Antibody variants against ribosomal protein bL21

The starting design is an antibody Fv modelled against the large ribosomal subunit protein bL21 of Thermotoga maritima. Loops from both its heavy chain (HC) and its light chain (LC) rest on a surface made mostly of beta strands. All structures and effects on binding described here are computed, not measured in a laboratory.

Target sequence: MLYAIVETAGRQYRVEEGKILYTEKQKDYSPGDEIVFDRVVFVRKDGEVLVGKPYVEGAKVVGKVLEHAKARKVKTVKYRPRKNSKVEKGHRQWYTAIKIEKIEL

Starting design: VH: QVQLVQSGAEVKKPGASVKVSCKASGYTFTDHSMHWVRQAPGQGLEWMGRIIPMPGTTKYAPRLQDRVTMTRDTSTSTVYMELSSLRSEDTAVYYCARSRLSSDAYWGQGTTVTVSS VL: DVVMTQSPLSLPVTLGQPASISCKSSQSLLGRTGINYLNWFQQRPGQSPRRLIYEASNRDSGVPDRFSGSGSGTDFTLKISRVEAEDVGVYYCMQDLQAPFTFGQGTRLEIK

This is the structural model for those sequences.
Amino acid sequence: MLYAIVETAGRQYRVEEGKILYTEKQKDYSPGDEIVFDRVVFVRKDGEVLVGKPYVEGAKVVGKVLEHAKARKVKTVKYRPRKNSKVEKGHRQWYTAIKIEKIEL
Amino acid sequence: QVQLVQSGAEVKKPGASVKVSCKASGYTFTDHSMHWVRQAPGQGLEWMGRIIPMPGTTKYAPRLQDRVTMTRDTSTSTVYMELSSLRSEDTAVYYCARSRLSSDAYWGQGTTVTVSS
Amino acid sequence: DVVMTQSPLSLPVTLGQPASISCKSSQSLLGRTGINYLNWFQQRPGQSPRRLIYEASNRDSGVPDRFSGSGSGTDFTLKISRVEAEDVGVYYCMQDLQAPFTFGQGTRLEIK
């Protein structure tokens, strides 16, 4: 089993290769673009665990942006080791769907 | 155990519509897009489009864009593909497929649609 | 649209001998991070397609190691080191860099 926890825009997300990650809108990306998450706080690979200090060196997660959508009807798996009160007016109305292509170590 | 089970064979007249279902099990339905691919008799494979389960957003092949509609029901983990204004060249086996770029891909058993006068 | 061209379209092979199938794309399939968006599928007679190779060179789970993929950019190759009877079928390359996703014409592998 291989998964990672990435940090983007003040939030943490669990990612696995081949799954769709639903994040808050990634404004600088268009559908079809590659996106790289280089702030990887945690990786589990079978029985091994890599813990970031604060980030796992050399680790990155490559995704492909599928779409942005306005209404939030997607259930998102979010991993939040610490609660952060910087969330604006509840939650953003937009999200970005990202196909996770590869977790590189 | 991942399974994709499709509805049964259909016989249609030109100008009619057909709606094929694909029921997914053995995985979290919203984690993966669902694709539709068809294969005319003796021909190769043609990608028709895909649906992202939430909120149900679609991308269609331009050649089919005016005639194809893909939907899903998240409560039953089922994807639907509807093709309207059927022509004889739409006679094919229609597959749903859960495709992952870096890991396992799974295909339904196929649904034969025959369009004849 | 990205055009995928396979050769040969018919490939008779003696059991136990190697086989090689070429796939060329009309555009580069190489992404910025070095991923080639190229897949190989096998369709045995009467069956649904099955993915063999993803990202040009990675074998899917359960695919025998006699199958290997190579190439980058616009030129890709699927090799079978020793053809077995169960390998009979049609092989397709497919690009998933950009929609519409497109397949090659298929290569029919047959035992002589």

Numbering runs sequentially along each chain, with no antibody scheme, and residues without an HC or LC tag belong to the target. The first HC loop lies along target G18, K19, I20 and Y22, the second reaches L66, E67 and Y95, and the third sits by K99 and E101. The LC hydrogen-bonds to target E34 and K64 and covers V62. Each trial edits the template, meaning the best design so far, and is compared with it.

1. What is the effect of HC D31Y with LC G31N on binding? Prediction: Negative, and strongly so. In the template, HC D31 forms a salt bridge with target K19 and a backbone hydrogen bond with I20, while LC G31 only grazes E34. Tyrosine removes the charge that complements the lysine, a plausible cost, though either edit could be responsible. The variant has no reliable pose, and neither edit is kept.

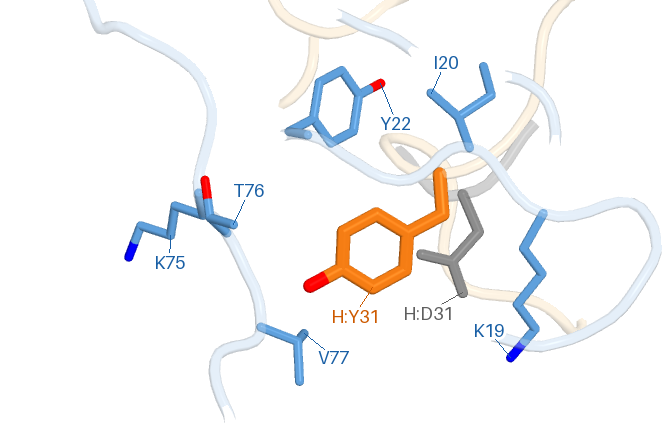
HC D31Y overlaid on the template's pose, with the old side chain gray, the new one orange, and target residues including K19, I20 and Y22 blue. The close-ups each come from a single predicted structure, whose polar contacts are dashed; a bond that most other predictions lack is treated as absent in the text.

2. How does predicted affinity change with LC Y37S and LC E55K? Prediction: It falls sharply. Serine is probably too short to replace the hydrogen bond from LC Y37 to target E34. LC E55 lies near target E101 and pairs with K102, so reversing its charge could simply exchange one repulsion for another. The new contacts are uncertain, and the template stays.

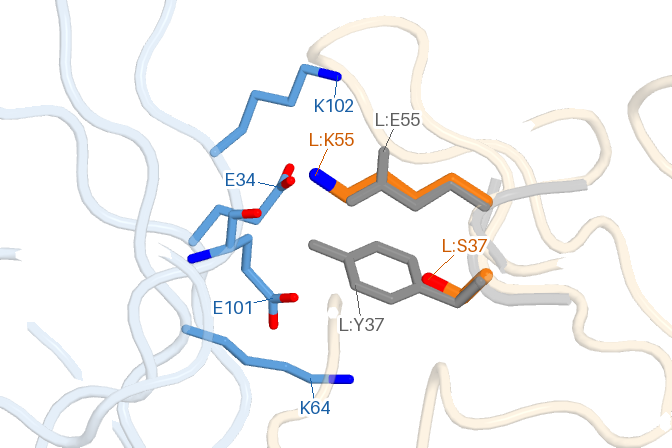
LC Y37S and LC E55K on the template's pose, near target E34, K64, E101 and K102.

3. Would LC R32P with LC T33I strengthen the grip on the target? Prediction: No, the modelled grip is far weaker. Both the backbone of LC R32 and the side chain of LC T33 hydrogen-bond to target E34. Proline lacks a backbone NH and isoleucine lacks a hydroxyl, so either might disrupt this arrangement. No dependable pose emerges, and both edits are dropped.

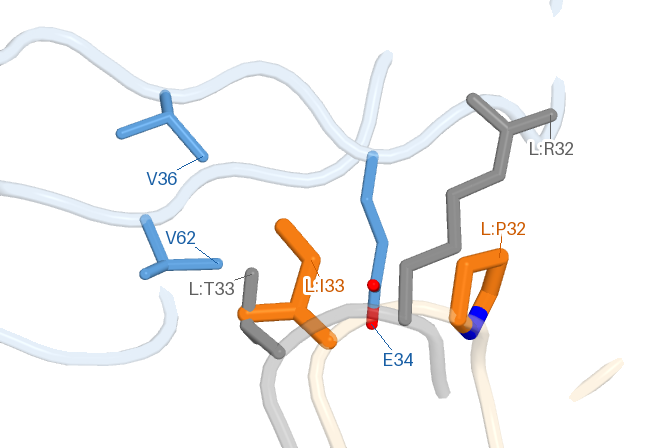
LC R32P and LC T33I beside target E34, V36 and V62.

4. Are LC Y37V and LC D96E together a help, a hindrance or neither? Prediction: A major hindrance. Valine cannot supply the hydrogen bond that LC Y37 gives target E34, a loss shared with trial 2. LC D96 meets target K64 through its backbone, so the effect of a longer acid is less clear. The variant cannot be placed reliably and is set aside.

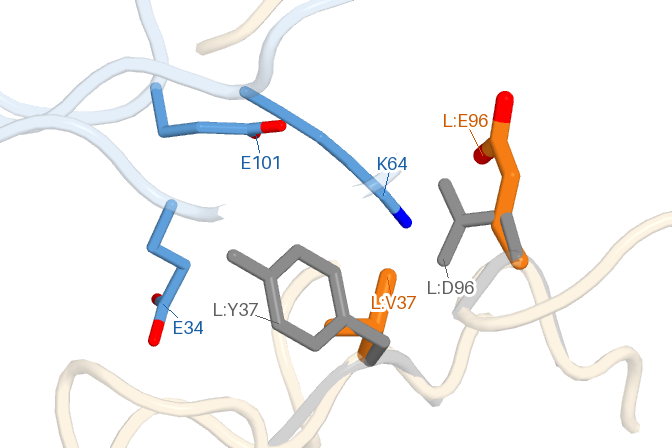
LC Y37V and LC D96E on the template's pose, near target E34, K64 and E101.

5. What do LC G31Y and LC R32I do to affinity? Prediction: They lower the computed affinity greatly. LC G31 hardly meets the target, but it adjoins the LC R32 backbone that bonds to E34. Replacing a flexible glycine and adding a branched neighbour may reshape the loop, although there is no trustworthy pose to confirm this. The template is unchanged.

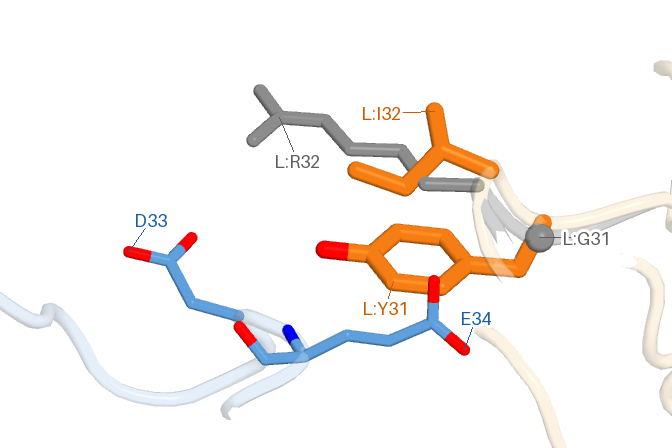
LC G31Y and LC R32I on the template's pose, beside target D33 and E34.

6. How do LC R32Y and LC D96Y affect binding? Prediction: Negatively, by a wide margin. The original residues use their backbones to hydrogen-bond to target E34 and K64, respectively. Tyrosines could in principle do the same, so these contacts do not explain the result. The variant's placement is unresolved, and neither edit is retained.

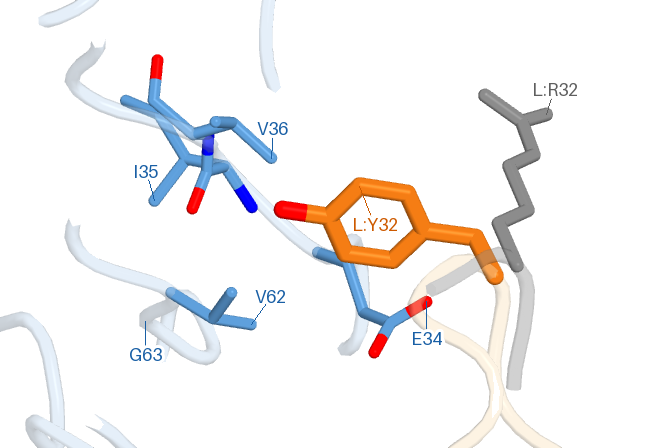
LC R32Y on the template's pose, near target E34, V36 and V62.

7. What change in predicted affinity follows HC R50H with HC S102R? Prediction: It drops steeply. HC R50 only brushes target L66, and HC S102 only brushes G18, so no strong contact is obviously removed. Arginine may need more room than the serine site offers, but the pair yields no firm pose and does not separate the edits. The template stands.

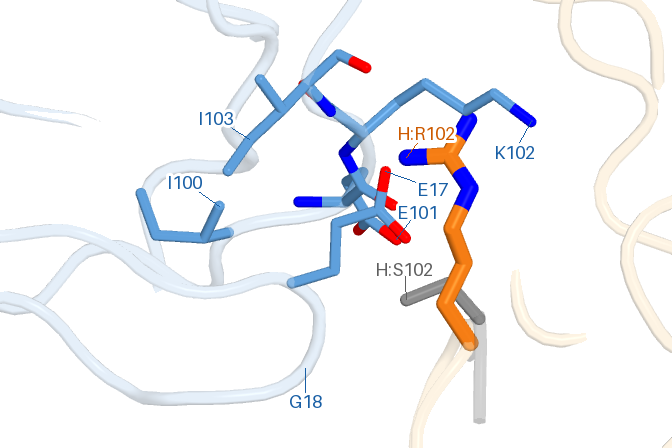
HC S102R on the template's pose, near target E17, G18 and E101.

8. Would HC I52S with LC T33F tighten the binder's hold? Prediction: No, the expected hold is much weaker. HC I52 nestles against target Y22, L66 and E67, a patch that a small polar serine would probably cover poorly. Phenylalanine also removes the LC T33 hydroxyl that bonds to E34. Either loss could matter; the new arrangement is uncertain, and both edits are discarded.

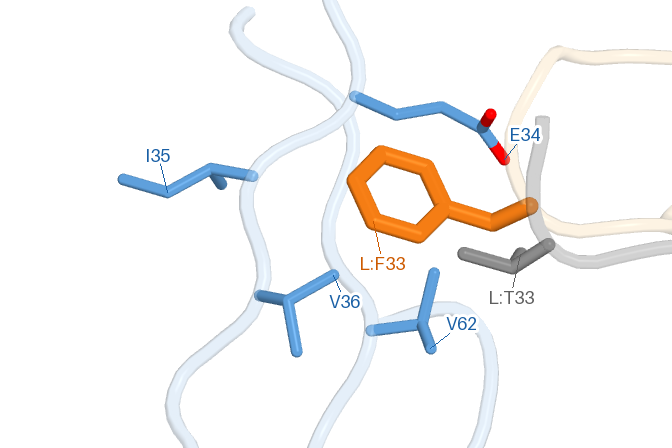
LC T33F on the template's pose, beside target E34, V36 and V62.

9. What is the verdict on HC D31L with HC S99R: help, hindrance or neither? Prediction: A large hindrance. Leucine cannot keep the salt bridge from HC D31 to target K19. HC S99 lies at the edge of target K99, where arginine would bring like charges together. Both edits look electrostatically unfavorable, though no settled pose shows which matters more. Neither carries forward.

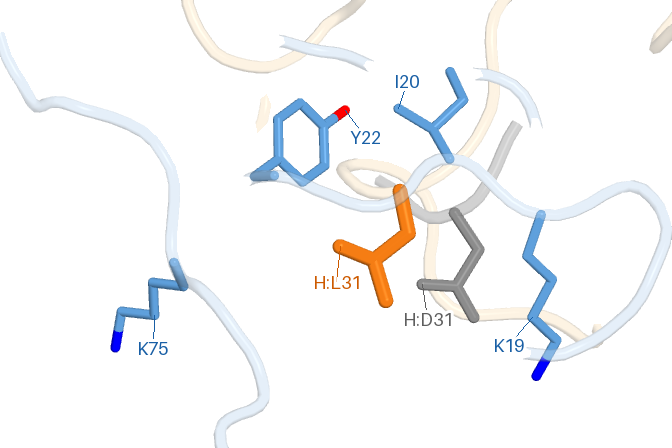
HC D31L on the template's pose, near target K19, I20 and Y22.

10. What happens to affinity with HC R100Y and LC T33N? Prediction: The modelled affinity is far lower. HC R100 makes only glancing contact with target G18 and K99, whereas LC T33 bonds to E34 and rests on V62. Asparagine remains polar but may not reproduce threonine's compact pairing of hydroxyl and methyl groups. Without a reliable pose, the cause stays open, and the template is retained.

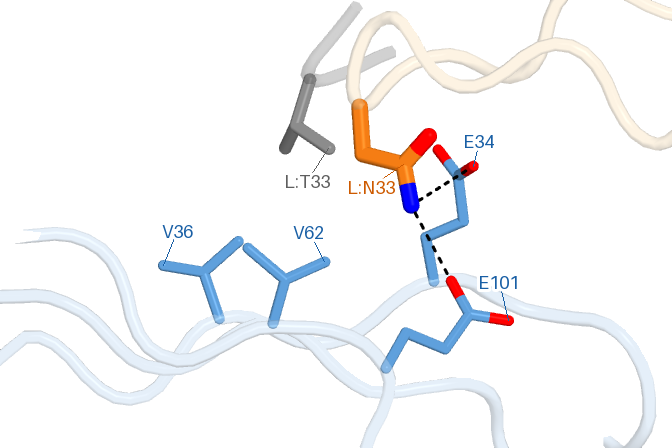
LC T33N with target E34, V36, V62 and E101.

11. What is the effect of HC S102R alone on binding? Prediction: Negative, heavily so. This edit is sufficient for a large loss like that in trial 7, although that does not clear HC R50H. The serine's faint contact with target G18 explains little, and the variant has no dependable placement. Crowding or a distorted loop is a reasonable guess. The serine stays.

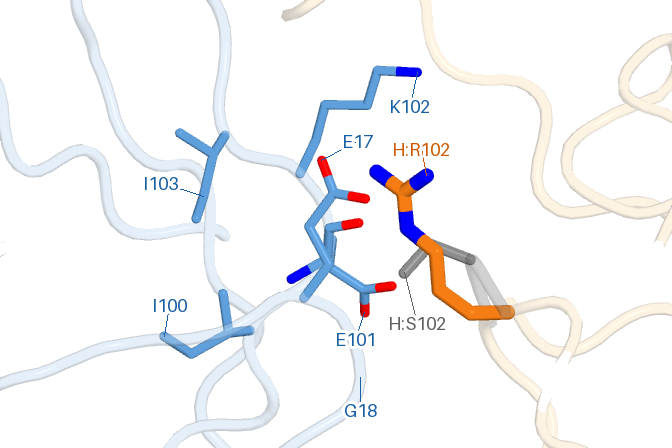
HC S102R on the template's pose, with target G18, E101 and K102.

12. How does predicted affinity respond to HC D31P with LC T33D? Prediction: It falls a long way. Proline removes the charge facing target K19 and may disturb the backbone pairing with I20. Aspartate would put a negative charge beside target E34, where LC T33 offers a hydrogen bond. Both explanations are inferences, since the pose is unresolved, and the template remains.

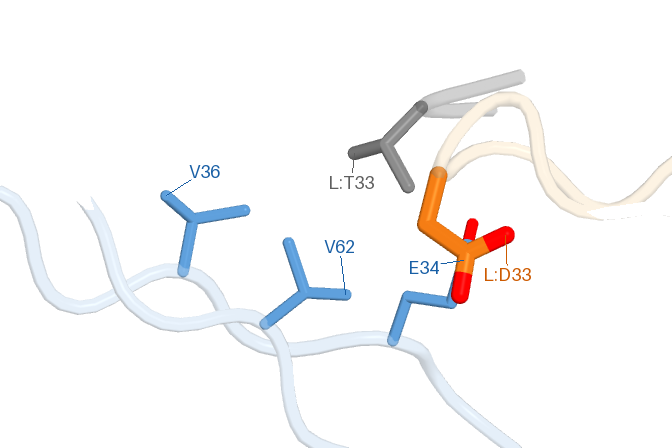
LC T33D on the template's pose, beside target E34, V36 and V62.

13. Would HC S33N with HC P53T strengthen the grip? Prediction: No, the computed grip weakens greatly. HC S33 and HC P53 only skim target I20 and Y22, respectively, so direct contacts do not account for the loss. They may help shape their loops, including the stretch carrying HC I52. The variant finds no convincing pose and is not kept.

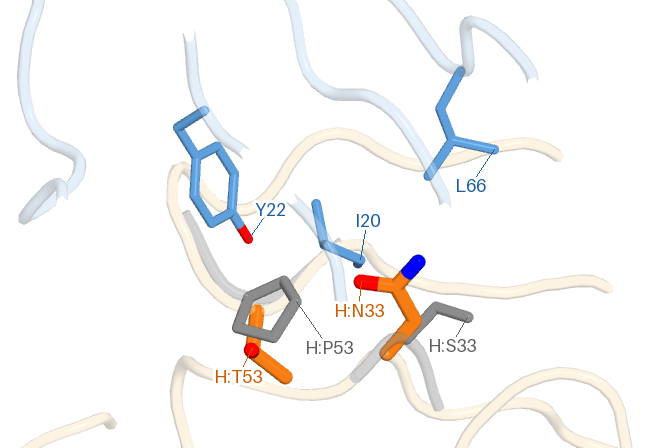
HC S33N and HC P53T on the template's pose, near target I20, Y22 and L66.

14. Is HC S99D a help, a hindrance or neither? Prediction: A help. Where serine scarcely reaches target K99, aspartate lies against it and forms a salt bridge. LC I35 also gains contact with target K102. Charge complementarity is the likely reason for the improvement, consistent with the poor showing of the pair containing HC S99R in trial 9. This variant becomes the template.

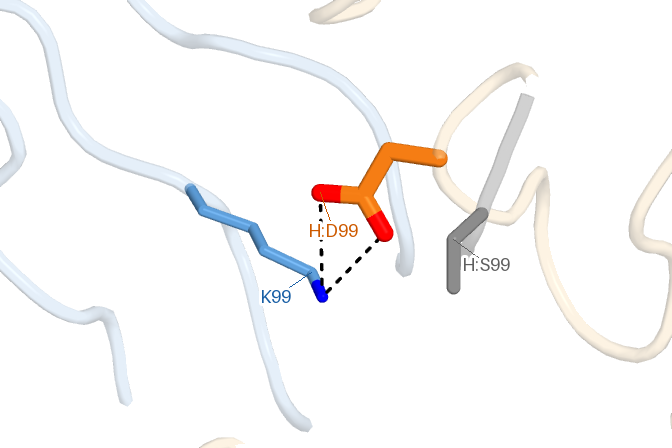
HC S99D beside target K99.

15. What do HC H32Y and HC R100G do to affinity? Prediction: They raise the expected affinity. HC H32 hydrogen-bonds to the backbone of target G18 and touches K19; tyrosine gives up that bond and lies against both residues. In the current template, HC R100 contacts G18 and forms a salt bridge and a backbone-directed hydrogen bond with E101, but it also sits near the like charge of K99. Glycine leaves only a light touch on K99. Better aromatic packing or relief of repulsion may outweigh the lost bonds, though neither edit can be credited alone. Both join HC S99D in the template.

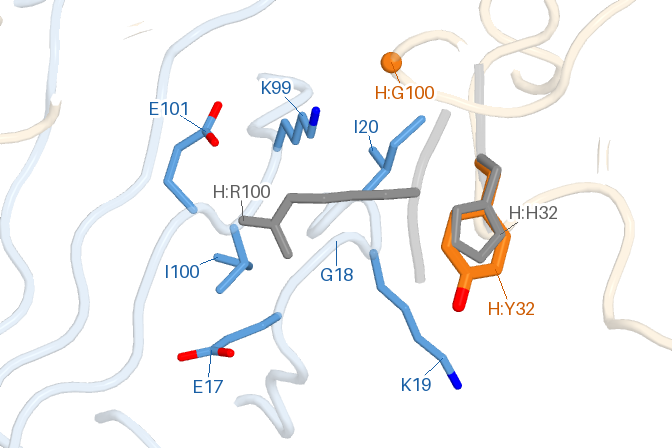
HC H32Y and HC R100G with target G18, K19, K99 and E101.

16. What is the effect of HC P55N on binding? Prediction: Neutral. Proline rests on target A69 and Y95, while asparagine keeps the Y95 contact and adds a hydrogen bond to it. HC L101 gains contact with E17, but the hydrogen bonds from the HC M54 backbone to Y95 and from HC T57 to E67 disappear. Gains and losses seem roughly to cancel, and the template keeps its proline.

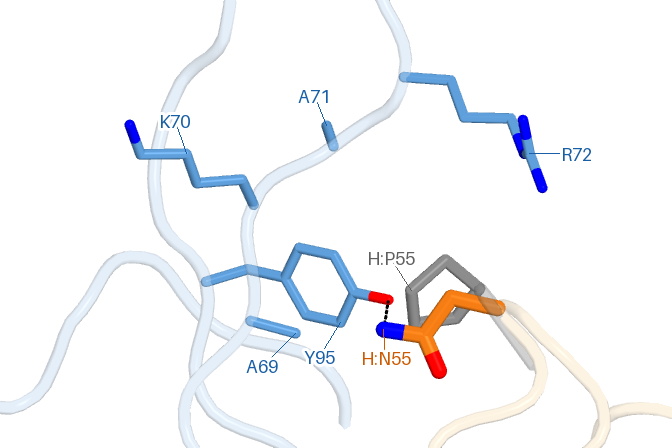
HC P55N near target A69 and Y95.

17. How does predicted affinity change with HC P55G and HC D104L? Prediction: It rises. Glycine gives up the packing on target A69 and only grazes Y95, and HC position 104 has no steady target contact before or after. Elsewhere, the HC S102 backbone gains a hydrogen bond to K99, HC L101 meets E17, and LC I35 shifts from V62 to E101. The hydrogen bonds lost in trial 16 are lost here too. The benefit therefore looks indirect, perhaps from loops settling differently, and cannot be assigned to either edit. Both are kept.

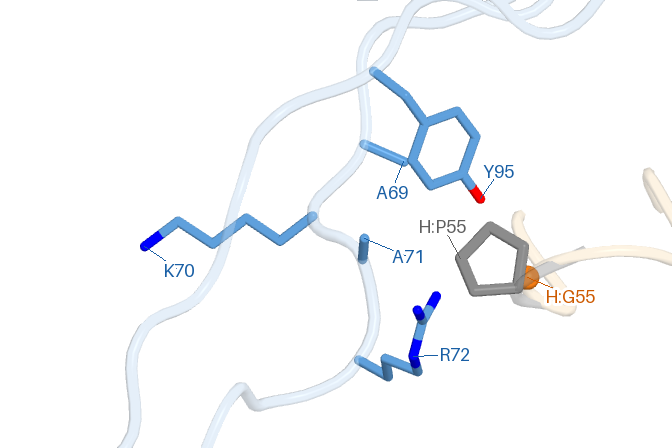
HC P55G near target A69 and Y95.

The best design overall is that of trial 17, which is predicted to bind far better than the start. It carries HC H32Y, HC P55G, HC S99D, HC R100G and HC D104L, with the LC unchanged.

Final design: VH: QVQLVQSGAEVKKPGASVKVSCKASGYTFTDYSMHWVRQAPGQGLEWMGRIIPMGGTTKYAPRLQDRVTMTRDTSTSTVYMELSSLRSEDTAVYYCARDGLSSLAYWGQGTTVTVSS VL: DVVMTQSPLSLPVTLGQPASISCKSSQSLLGRTGINYLNWFQQRPGQSPRRLIYEASNRDSGVPDRFSGSGSGTDFTLKISRVEAEDVGVYYCMQDLQAPFTFGQGTRLEIK

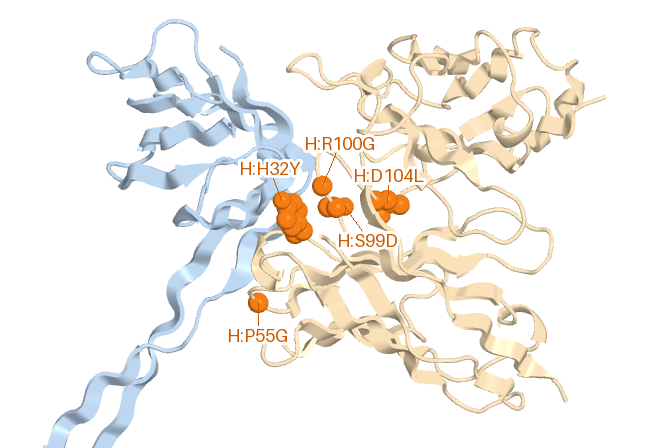
The whole final complex, with the target pale blue, the binder pale orange and the side chains that differ from the start as orange spheres.

What does this target want from a binder? The predictions favor acids facing its lysines: HC D31 at target K19, and HC D99 at target K99, the one gain traced to a single edit. They also favor hydrogen-bond donors around target E34, supplied by LC T33, LC Y37 and the LC R32 backbone. In the final model, hydrophobic HC I52 and HC M54 cover target Y22, HC R50 pairs with E67, and the backbones of LC D96 and LC L97 hold K64.

The predictions further favor an aromatic HC Y32 together with a small HC G100, and a flexible HC G55 together with HC L104, each supported only as a pair. The clearest thing to avoid is arginine at HC 102, where the final model has a small serine bonding to target K99 through its backbone. On the less direct evidence of paired edits, the predictions also discourage removing the acid at HC 31, placing a positive charge at HC 99, shrinking HC I52, or replacing the LC residues that surround target E34.